Designing a nanobody against a DUF493 domain-containing protein

The target, a DUF493 domain-containing protein from a Pseudomonadota bacterium: MQPPRIEFPADYPVKVVARTRATLRLEVDAVFERHFGPLPADGVSERLSAQGQYTSLTYVPRVEREEQLRALHAELVAMEGVMLVL

The starting nanobody, numbered sequentially along its chain: QVQLQESGGGLVQPGGSLRLSCAASGLTDSIEAMGWFRQAPGKEREFVAMILSIGGLMDYADSVKGRFTISRDNGKNTVYLQMDSLKPEDTAVYYCAAIDDDDDSVDPLKAWASWGQGTQVTVSS

Folding the sequences together gives this model.
Amino acid sequence: MQPPRIEFPADYPVKVVARTRATLRLEVDAVFERHFGPLPADGVSERLSAQGQYTSLTYVPRVEREEQLRALHAELVAMEGVMLVL
Amino acid sequence: QVQLQESGGGLVQPGGSLRLSCAASGLTDSIEAMGWFRQAPGKEREFVAMILSIGGLMDYADSVKGRFTISRDNGKNTVYLQMDSLKPEDTAVYYCAAIDDDDDSVDPLKAWASWGQGTQVTVSS
Repeated sequence: MQPPRIEFPADYPVKVVARTRATLRLEVDAVFERHFGPLPADGVSERLSAQGQYTSLTYVPRVEREEQLRALHAELVAMEGVMLVL
Repeated sequence: QVQLQESGGGLVQPGGSLRLSCAASGLTDSIEAMGWFRQAPGKEREFVAMILSIGGLMDYADSVKGRFTISRDNGKNTVYLQMDSLKPEDTAVYYCAAIDDDDDSVDPLKAWASWGQGTQVTVSS
């Protein structure tokens, strides 16, 4: 398996799965804004698990450099309640 | 479908090292992430480490940070877990797992769609 090659800049989907909480969207929005600036309001997809225990948020930031993804990922995986970052 | 085969388990003394391997076969182009979980007797299966296909981004459980390293062999569908400074508490069956790109699940445990059979690691003096 070869890792896929991305040429930057690219609009790169990032999926965050976390335990559901009332502040989750605001907290994750803030992380993405710190790394990429404001994102389009309709550019975030939110889904709940069948019983509402988990929330999946998908953002599509414009990534200029690989280091931006690495820094974003490191902050997201360190957030309380985040289960998976893809 | 993706099939996963672990190897490299065994008996090792505290402070020792082991390297686990996980070879993937089948529809491997669809793999978004590979990782390791472990299950000790009487306990629930727990996350150990993972590596994304894109960018090679890695995540570790707090209990193994600084001691375990996940890596991938470029040009092969094989992921490794280098385990250093092993403790008796690391004794478990270690499972390789994979997330593929048709994962629509919001439940993080269901995202791991493919699993190996497991390899025993025993850390004993």

Every structure and binding effect described here is a computed prediction, and none has been measured.

What happens when the nanobody takes p.Ile54Leu and p.Pro108Lys together? Its Ile54, in CDR2, rests against the target's Ile6 and Tyr12, while Pro108, in CDR3, meets the target's Val17, Tyr54 and Met83. The pair is expected to reduce affinity sharply, and no reliable binding pose emerges. A charged lysine probably suits that largely nonpolar patch poorly, though either swap could be responsible.

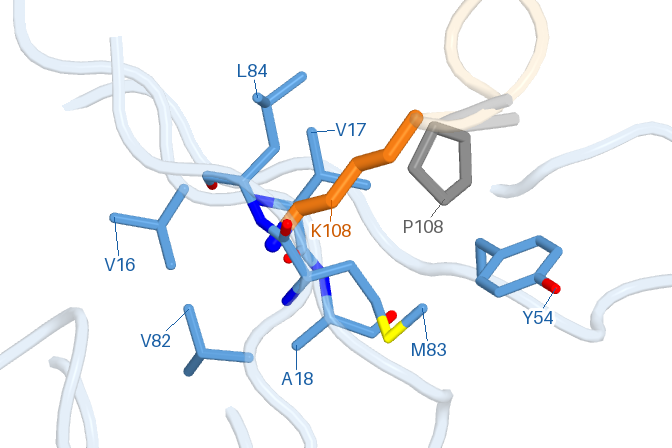
The p.Pro108Lys swap laid onto the earlier pose near target Val17, Tyr54 and Met83, with the old side chain gray, the new one orange and target residues blue. Only one of the repeated predictions is pictured each time, with dashes for its possible hydrogen bonds; some don't hold up in repeat predictions, and the text doesn't count them.

How does p.Ala33Gly fare alongside p.Leu52Met? Ala33, in CDR1, only grazes the target's Leu86, and Leu52, in CDR2, sits against it. A large drop in affinity is expected, with no convincing pose. Both replacements add flexibility, which may loosen the fit around Leu86.

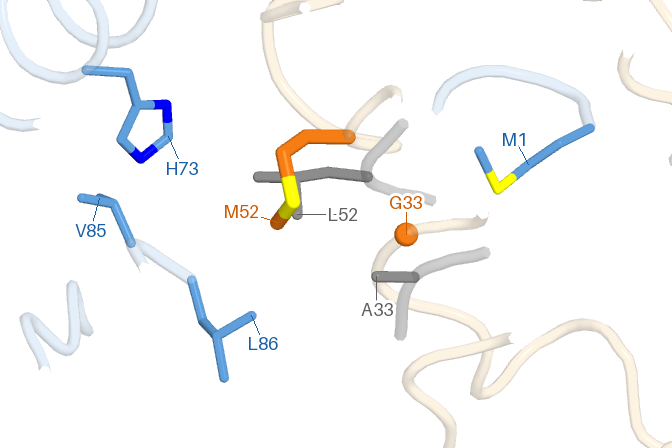
The p.Leu52Met and p.Ala33Gly swaps near target His73, Val85 and Leu86.

What about p.Ile54Val with p.Asp100Gly? Ile54 lies against the target's Ile6 and Tyr12, while Asp100, in CDR3, has no lasting target contact. This design is expected to enhance affinity and becomes the parent sequence for further swaps. Val54 keeps the same partners, and Gly100 gains none. The contacts leave the gain unexplained, though a smaller side chain at 54 or a freer, less acidic CDR3 might help.

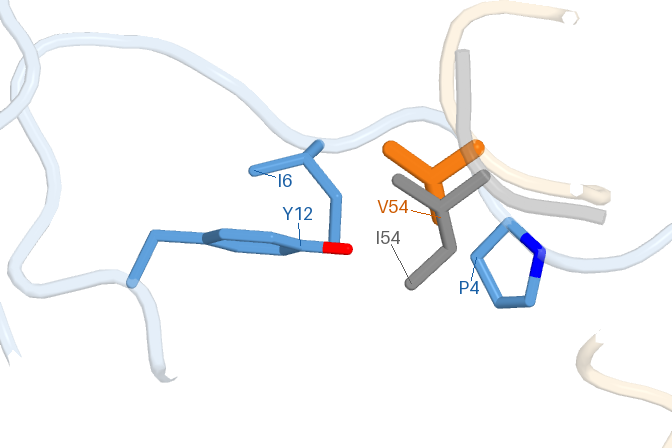
The p.Ile54Val swap beside target Pro4, Ile6 and Tyr12.

Does it matter if p.Val54Ile restores isoleucine while p.Thr28Asn changes CDR1? Val54 touches the target's Ile6 and Tyr12, and Thr28 has no regular partner. The combination is expected to reduce affinity relative to the parent sequence. Ile54 meets the same residues and Asn28 stays unengaged. Together with the previous design, this hints at a preference for valine, but neither comparison isolates it.

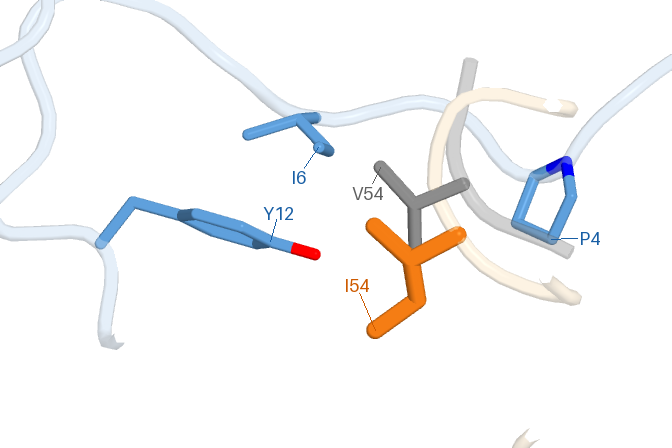
The p.Val54Ile swap beside target Pro4, Ile6 and Tyr12.

What does p.Asp29Leu do on its own? Asp29, in CDR1, has no steady hold on the target. Expected affinity is essentially unchanged, so the parent sequence stays. Leu29 finds no partner either. Elsewhere, nanobody Glu32, Ser53 and Asn77 reach target Leu86, Pro4 and Met1 respectively, a reminder that extra contacts need not bring a predicted gain.

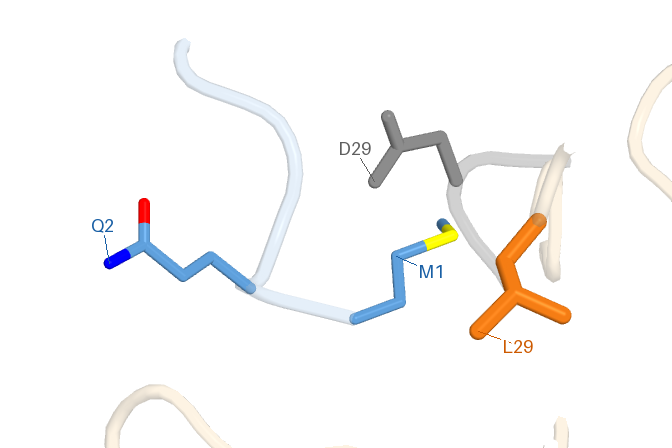
The p.Asp29Leu swap near target Met1 and Gln2.

And if CDR1 takes both p.Glu32Val and p.Met34Val? Neither original residue consistently touches the target. The swaps are expected to enhance affinity, and both enter the parent sequence. Val32 remains out of contact, but Val34 and Ile31 now meet the target's Met1. In the nanobody framework, Asn74 touches target Pro3 and Asn77 hydrogen-bonds to the Met1 backbone. The pair may reshape CDR1 to accommodate the target's N-terminus.

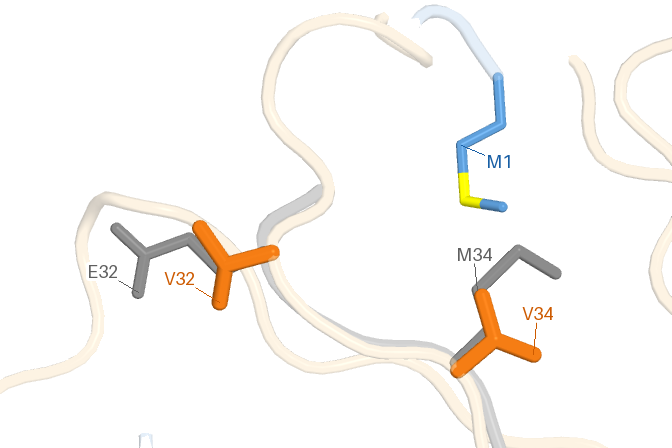
The p.Met34Val and p.Glu32Val swaps with target Met1.

What follows from pairing p.Gly55Asp with p.Asp103Gly? The backbone of Gly55, in CDR2, hydrogen-bonds to the target's Arg70, and Asp103, in CDR3, forms a salt bridge with the target's Lys15. Affinity is expected to fall steeply, and the model finds no dependable pose. The design removes the salt bridge's acidic half and puts a negative charge near target Glu66, either of which could be costly.

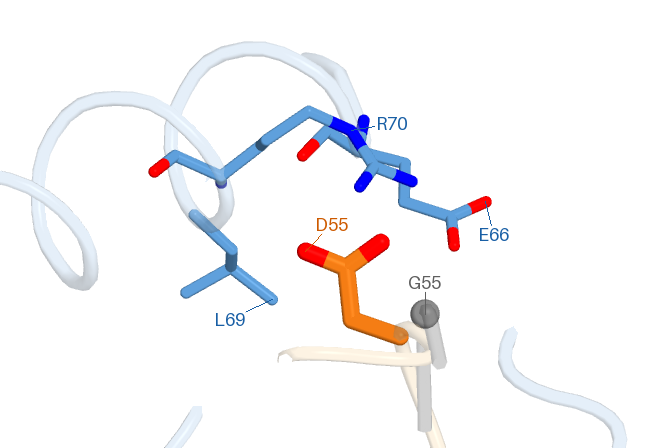
The p.Gly55Asp swap laid onto the earlier pose near target Glu66, Leu69 and Arg70.

How does the same position respond to p.Gly55Leu alone? Glycine offers only its backbone hydrogen bond to the target's Arg70. Leucine is expected to enhance affinity and joins the parent sequence. It keeps that bond and lies against Glu66, Leu69 and Arg70 on the target helix, probably covering nonpolar surface that glycine leaves bare. Nanobody Thr28 and Asn74 also gain contact with target Met1 as Arg72 loses it, and Asp29 bonds to the backbone of target Gln2.

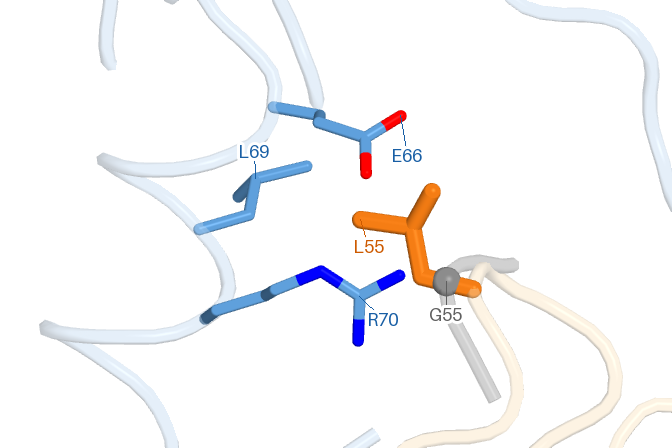
The p.Gly55Leu swap beside target Glu66, Leu69 and Arg70.

What comes of combining p.Ile31Leu and p.Pro108Val? Ile31 leans on the target's Met1, and Pro108 on its Val17, Tyr54 and Met83. These swaps are expected to reduce affinity. Leu31 hardly reaches Met1, and Val108 loses Val17. Nanobody Val54, Asn74 and Asp107 also let go of target Pro4, Met1 and Tyr54 respectively. Both swaps stay nonpolar, so shape is the likelier problem.

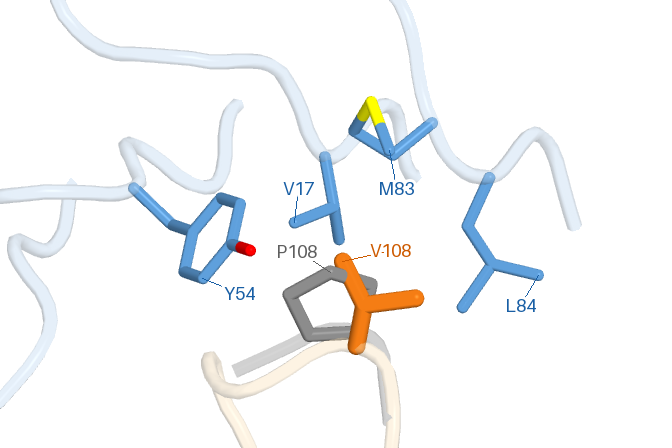
The p.Pro108Val swap near target Val17, Tyr54, Met83 and Leu84.

Does p.Val32Ala make a difference? Val32 has no persistent contact with the target. No real change in affinity is expected, and the parent sequence keeps valine. Ala32 is equally unengaged, suggesting that valine's extra bulk matters little here.

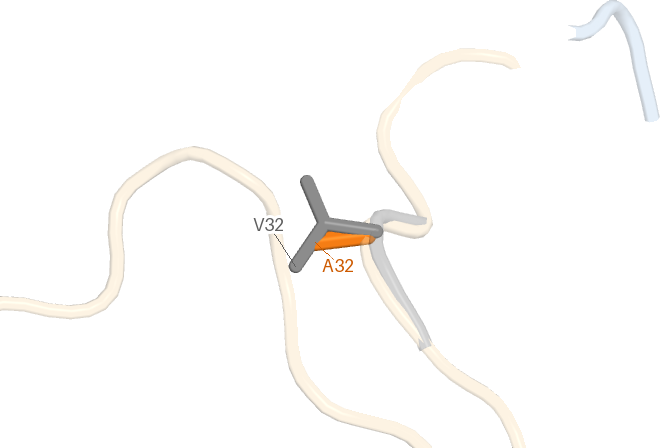
The p.Val32Ala swap, with no target residue close enough to be drawn.

What is the effect of moving a side-chain branch with p.Leu57Ile? Leu57, in CDR2, sits against the target's Arg70 and His73. The expected result is reduced affinity. Ile57 keeps both partners, but nanobody Leu55 no longer packs against Arg70. Branching closer to the backbone may disturb how these CDR2 residues share the helix.

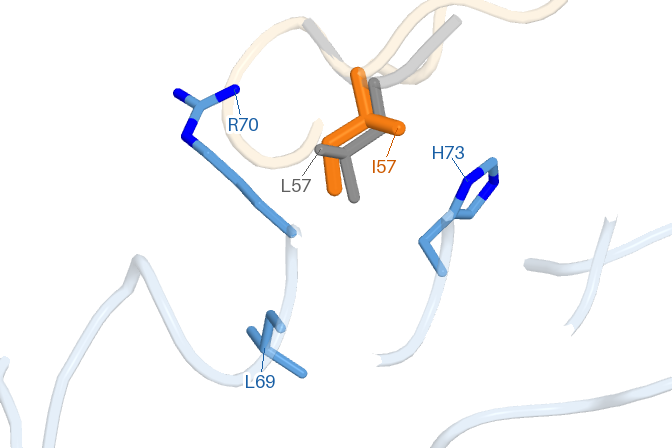
The p.Leu57Ile swap near target Leu69, Arg70 and His73.

What if p.Leu57Val comes with p.Pro108Tyr? Leu57 contacts the target's Arg70 and His73, and Pro108 its Val17, Tyr54 and Met83. This design is expected to reduce affinity greatly. Val57 and Leu55 both stop packing against Arg70, and CDR1 loses contacts with target Met1 and Gln2. Tyr108 retains proline's partners and adds target Leu84, but its bulk may shift the nanobody. Valine also branches near the backbone like isoleucine, so either swap could contribute.

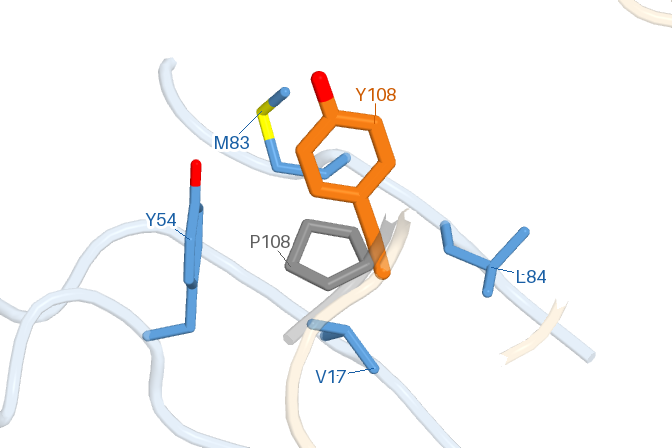
The p.Pro108Tyr swap near target Val17, Tyr54, Met83 and Leu84.

How does p.Pro108Gln behave by itself? The proline ring nestles against the target's Val17, Tyr54 and Met83. A large loss of affinity is expected. Gln108 touches Met83 and hydrogen-bonds to its backbone, but gives up Val17 and Tyr54. That bond apparently cannot make up for a compact nonpolar fit.

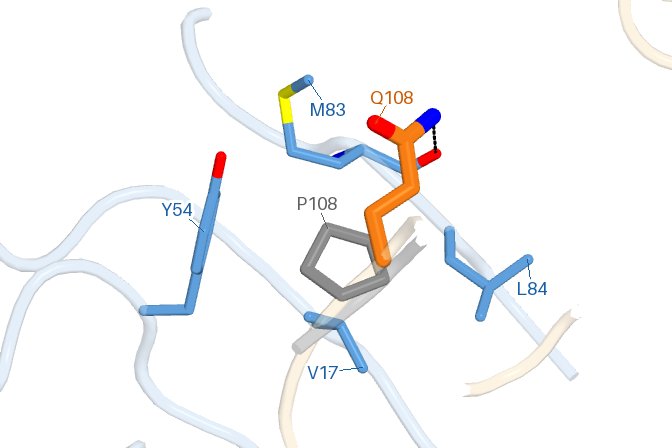
The p.Pro108Gln swap near target Val17, Tyr54, Met83 and Leu84.

Where does the smaller replacement p.Pro108Ser lead? It removes the same ring from the target's Val17, Tyr54 and Met83. This swap is expected to reduce affinity, though less than glutamine does. Ser108 retains only Met83, and nanobody Val106 loses target Tyr54 and Thr55. Proline may both fill this patch and brace CDR3, a combination none of the replacements offers.

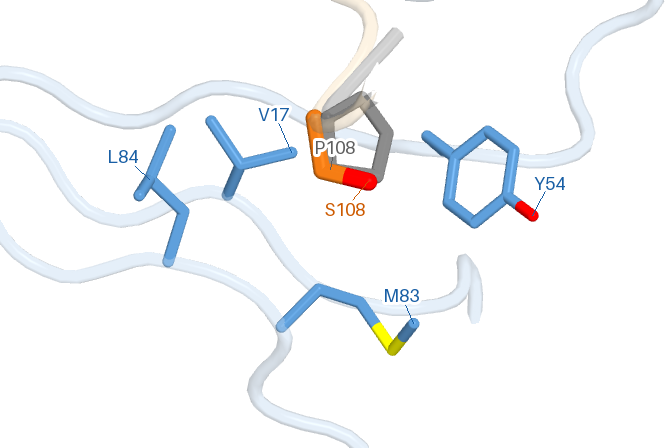
The p.Pro108Ser swap near target Val17, Tyr54, Met83 and Leu84.

What does a hydroxyl bring through p.Val54Thr? In the current parent sequence, Val54 touches the target's Pro4 and Tyr12. Affinity is expected to stay about level, and valine is retained. Thr54 keeps Tyr12 and hydrogen-bonds to it, but loses Pro4. Nanobody Asp29 also loses its bond to target Gln2, and Asn74 its packing against Met1. Threonine is close to valine in shape, and its new bond may offset these losses.

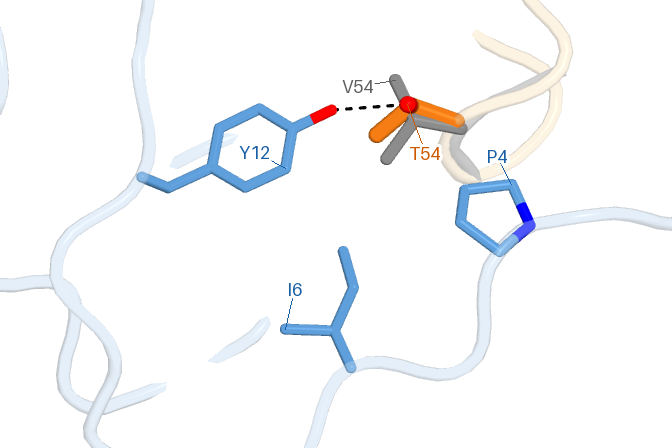
The p.Val54Thr swap beside target Pro4, Ile6 and Tyr12.

How do p.Leu55Trp and p.Val106Thr work together? Leu55 covers the target's Glu66, Leu69 and Arg70, while Val106, in CDR3, sits among its Arg47, Leu48, Ser49, Tyr54, Thr55 and Ser56. The pair is expected to reduce affinity substantially. Trp55 reaches target Ile6 and Phe8 but loses Arg70, backbone bond included. Thr106 loses Tyr54 and Thr55, and CDR1 contacts with target Met1 and Gln2 disappear. Excess bulk at 55, added polarity at 106 or both may be responsible.

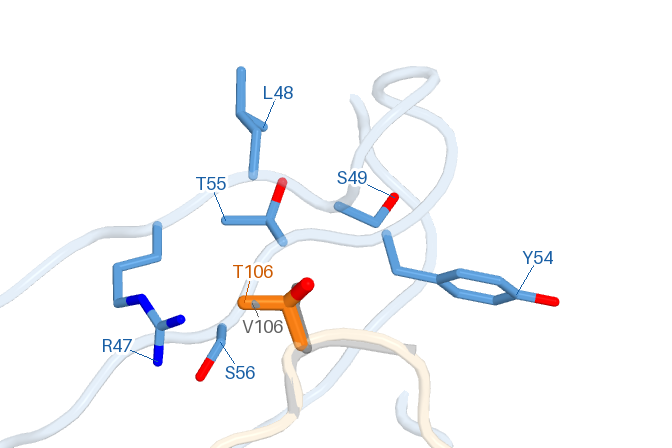
The p.Val106Thr swap among target Arg47, Leu48, Ser49, Tyr54, Thr55 and Ser56.

The best design overall carries p.Glu32Val, p.Met34Val, p.Ile54Val, p.Gly55Leu and p.Asp100Gly. It has a confidently modelled interface and is expected to enhance affinity greatly over the starting nanobody.

Its sequence is: QVQLQESGGGLVQPGGSLRLSCAASGLTDSIVAVGWFRQAPGKEREFVAMILSVLGLMDYADSVKGRFTISRDNGKNTVYLQMDSLKPEDTAVYYCAAIGDDDDSVDPLKAWASWGQGTQVTVSS

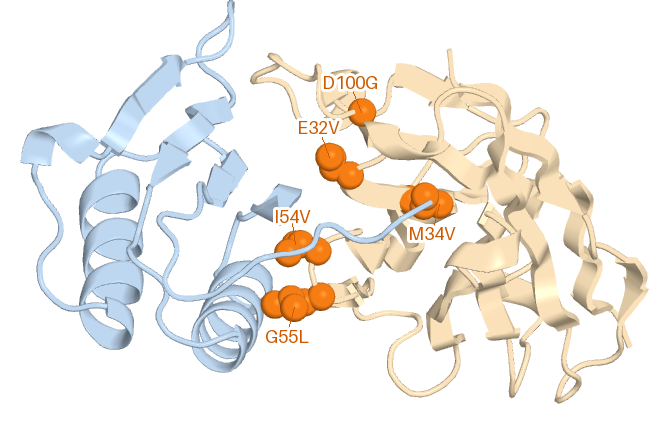
The whole final complex, with the target pale blue, the nanobody pale orange and side chains that differ from the start as orange spheres.

For this target, the predictions favor closely fitting nonpolar side chains in CDR2 and CDR3. Against the target helix, they favor leucine at nanobody positions 55 and 57, with the backbone bond to target Arg70 intact. Position 54 suits a small branched residue, valine or threonine, beside target Tyr12. On the target strands, Pro108 is preferred over every replacement tried, and Val106 packs broadly nearby. Nanobody Met50, Leu52 and Ile99 cover target Leu84 and Leu86, while Asp103 and Asp104 pair with target Lys15 and Arg47, although no design isolates their contributions.

CDR1 and framework Asn74 and Asn77 hold the target's N-terminus, but these contacts shift between designs and deserve less trust. The predictions argue most clearly against polar replacements for Pro108 and branching near the backbone at 57. Paired swaps also suggest avoiding aspartate or tryptophan at 55 and the loss of Asp103.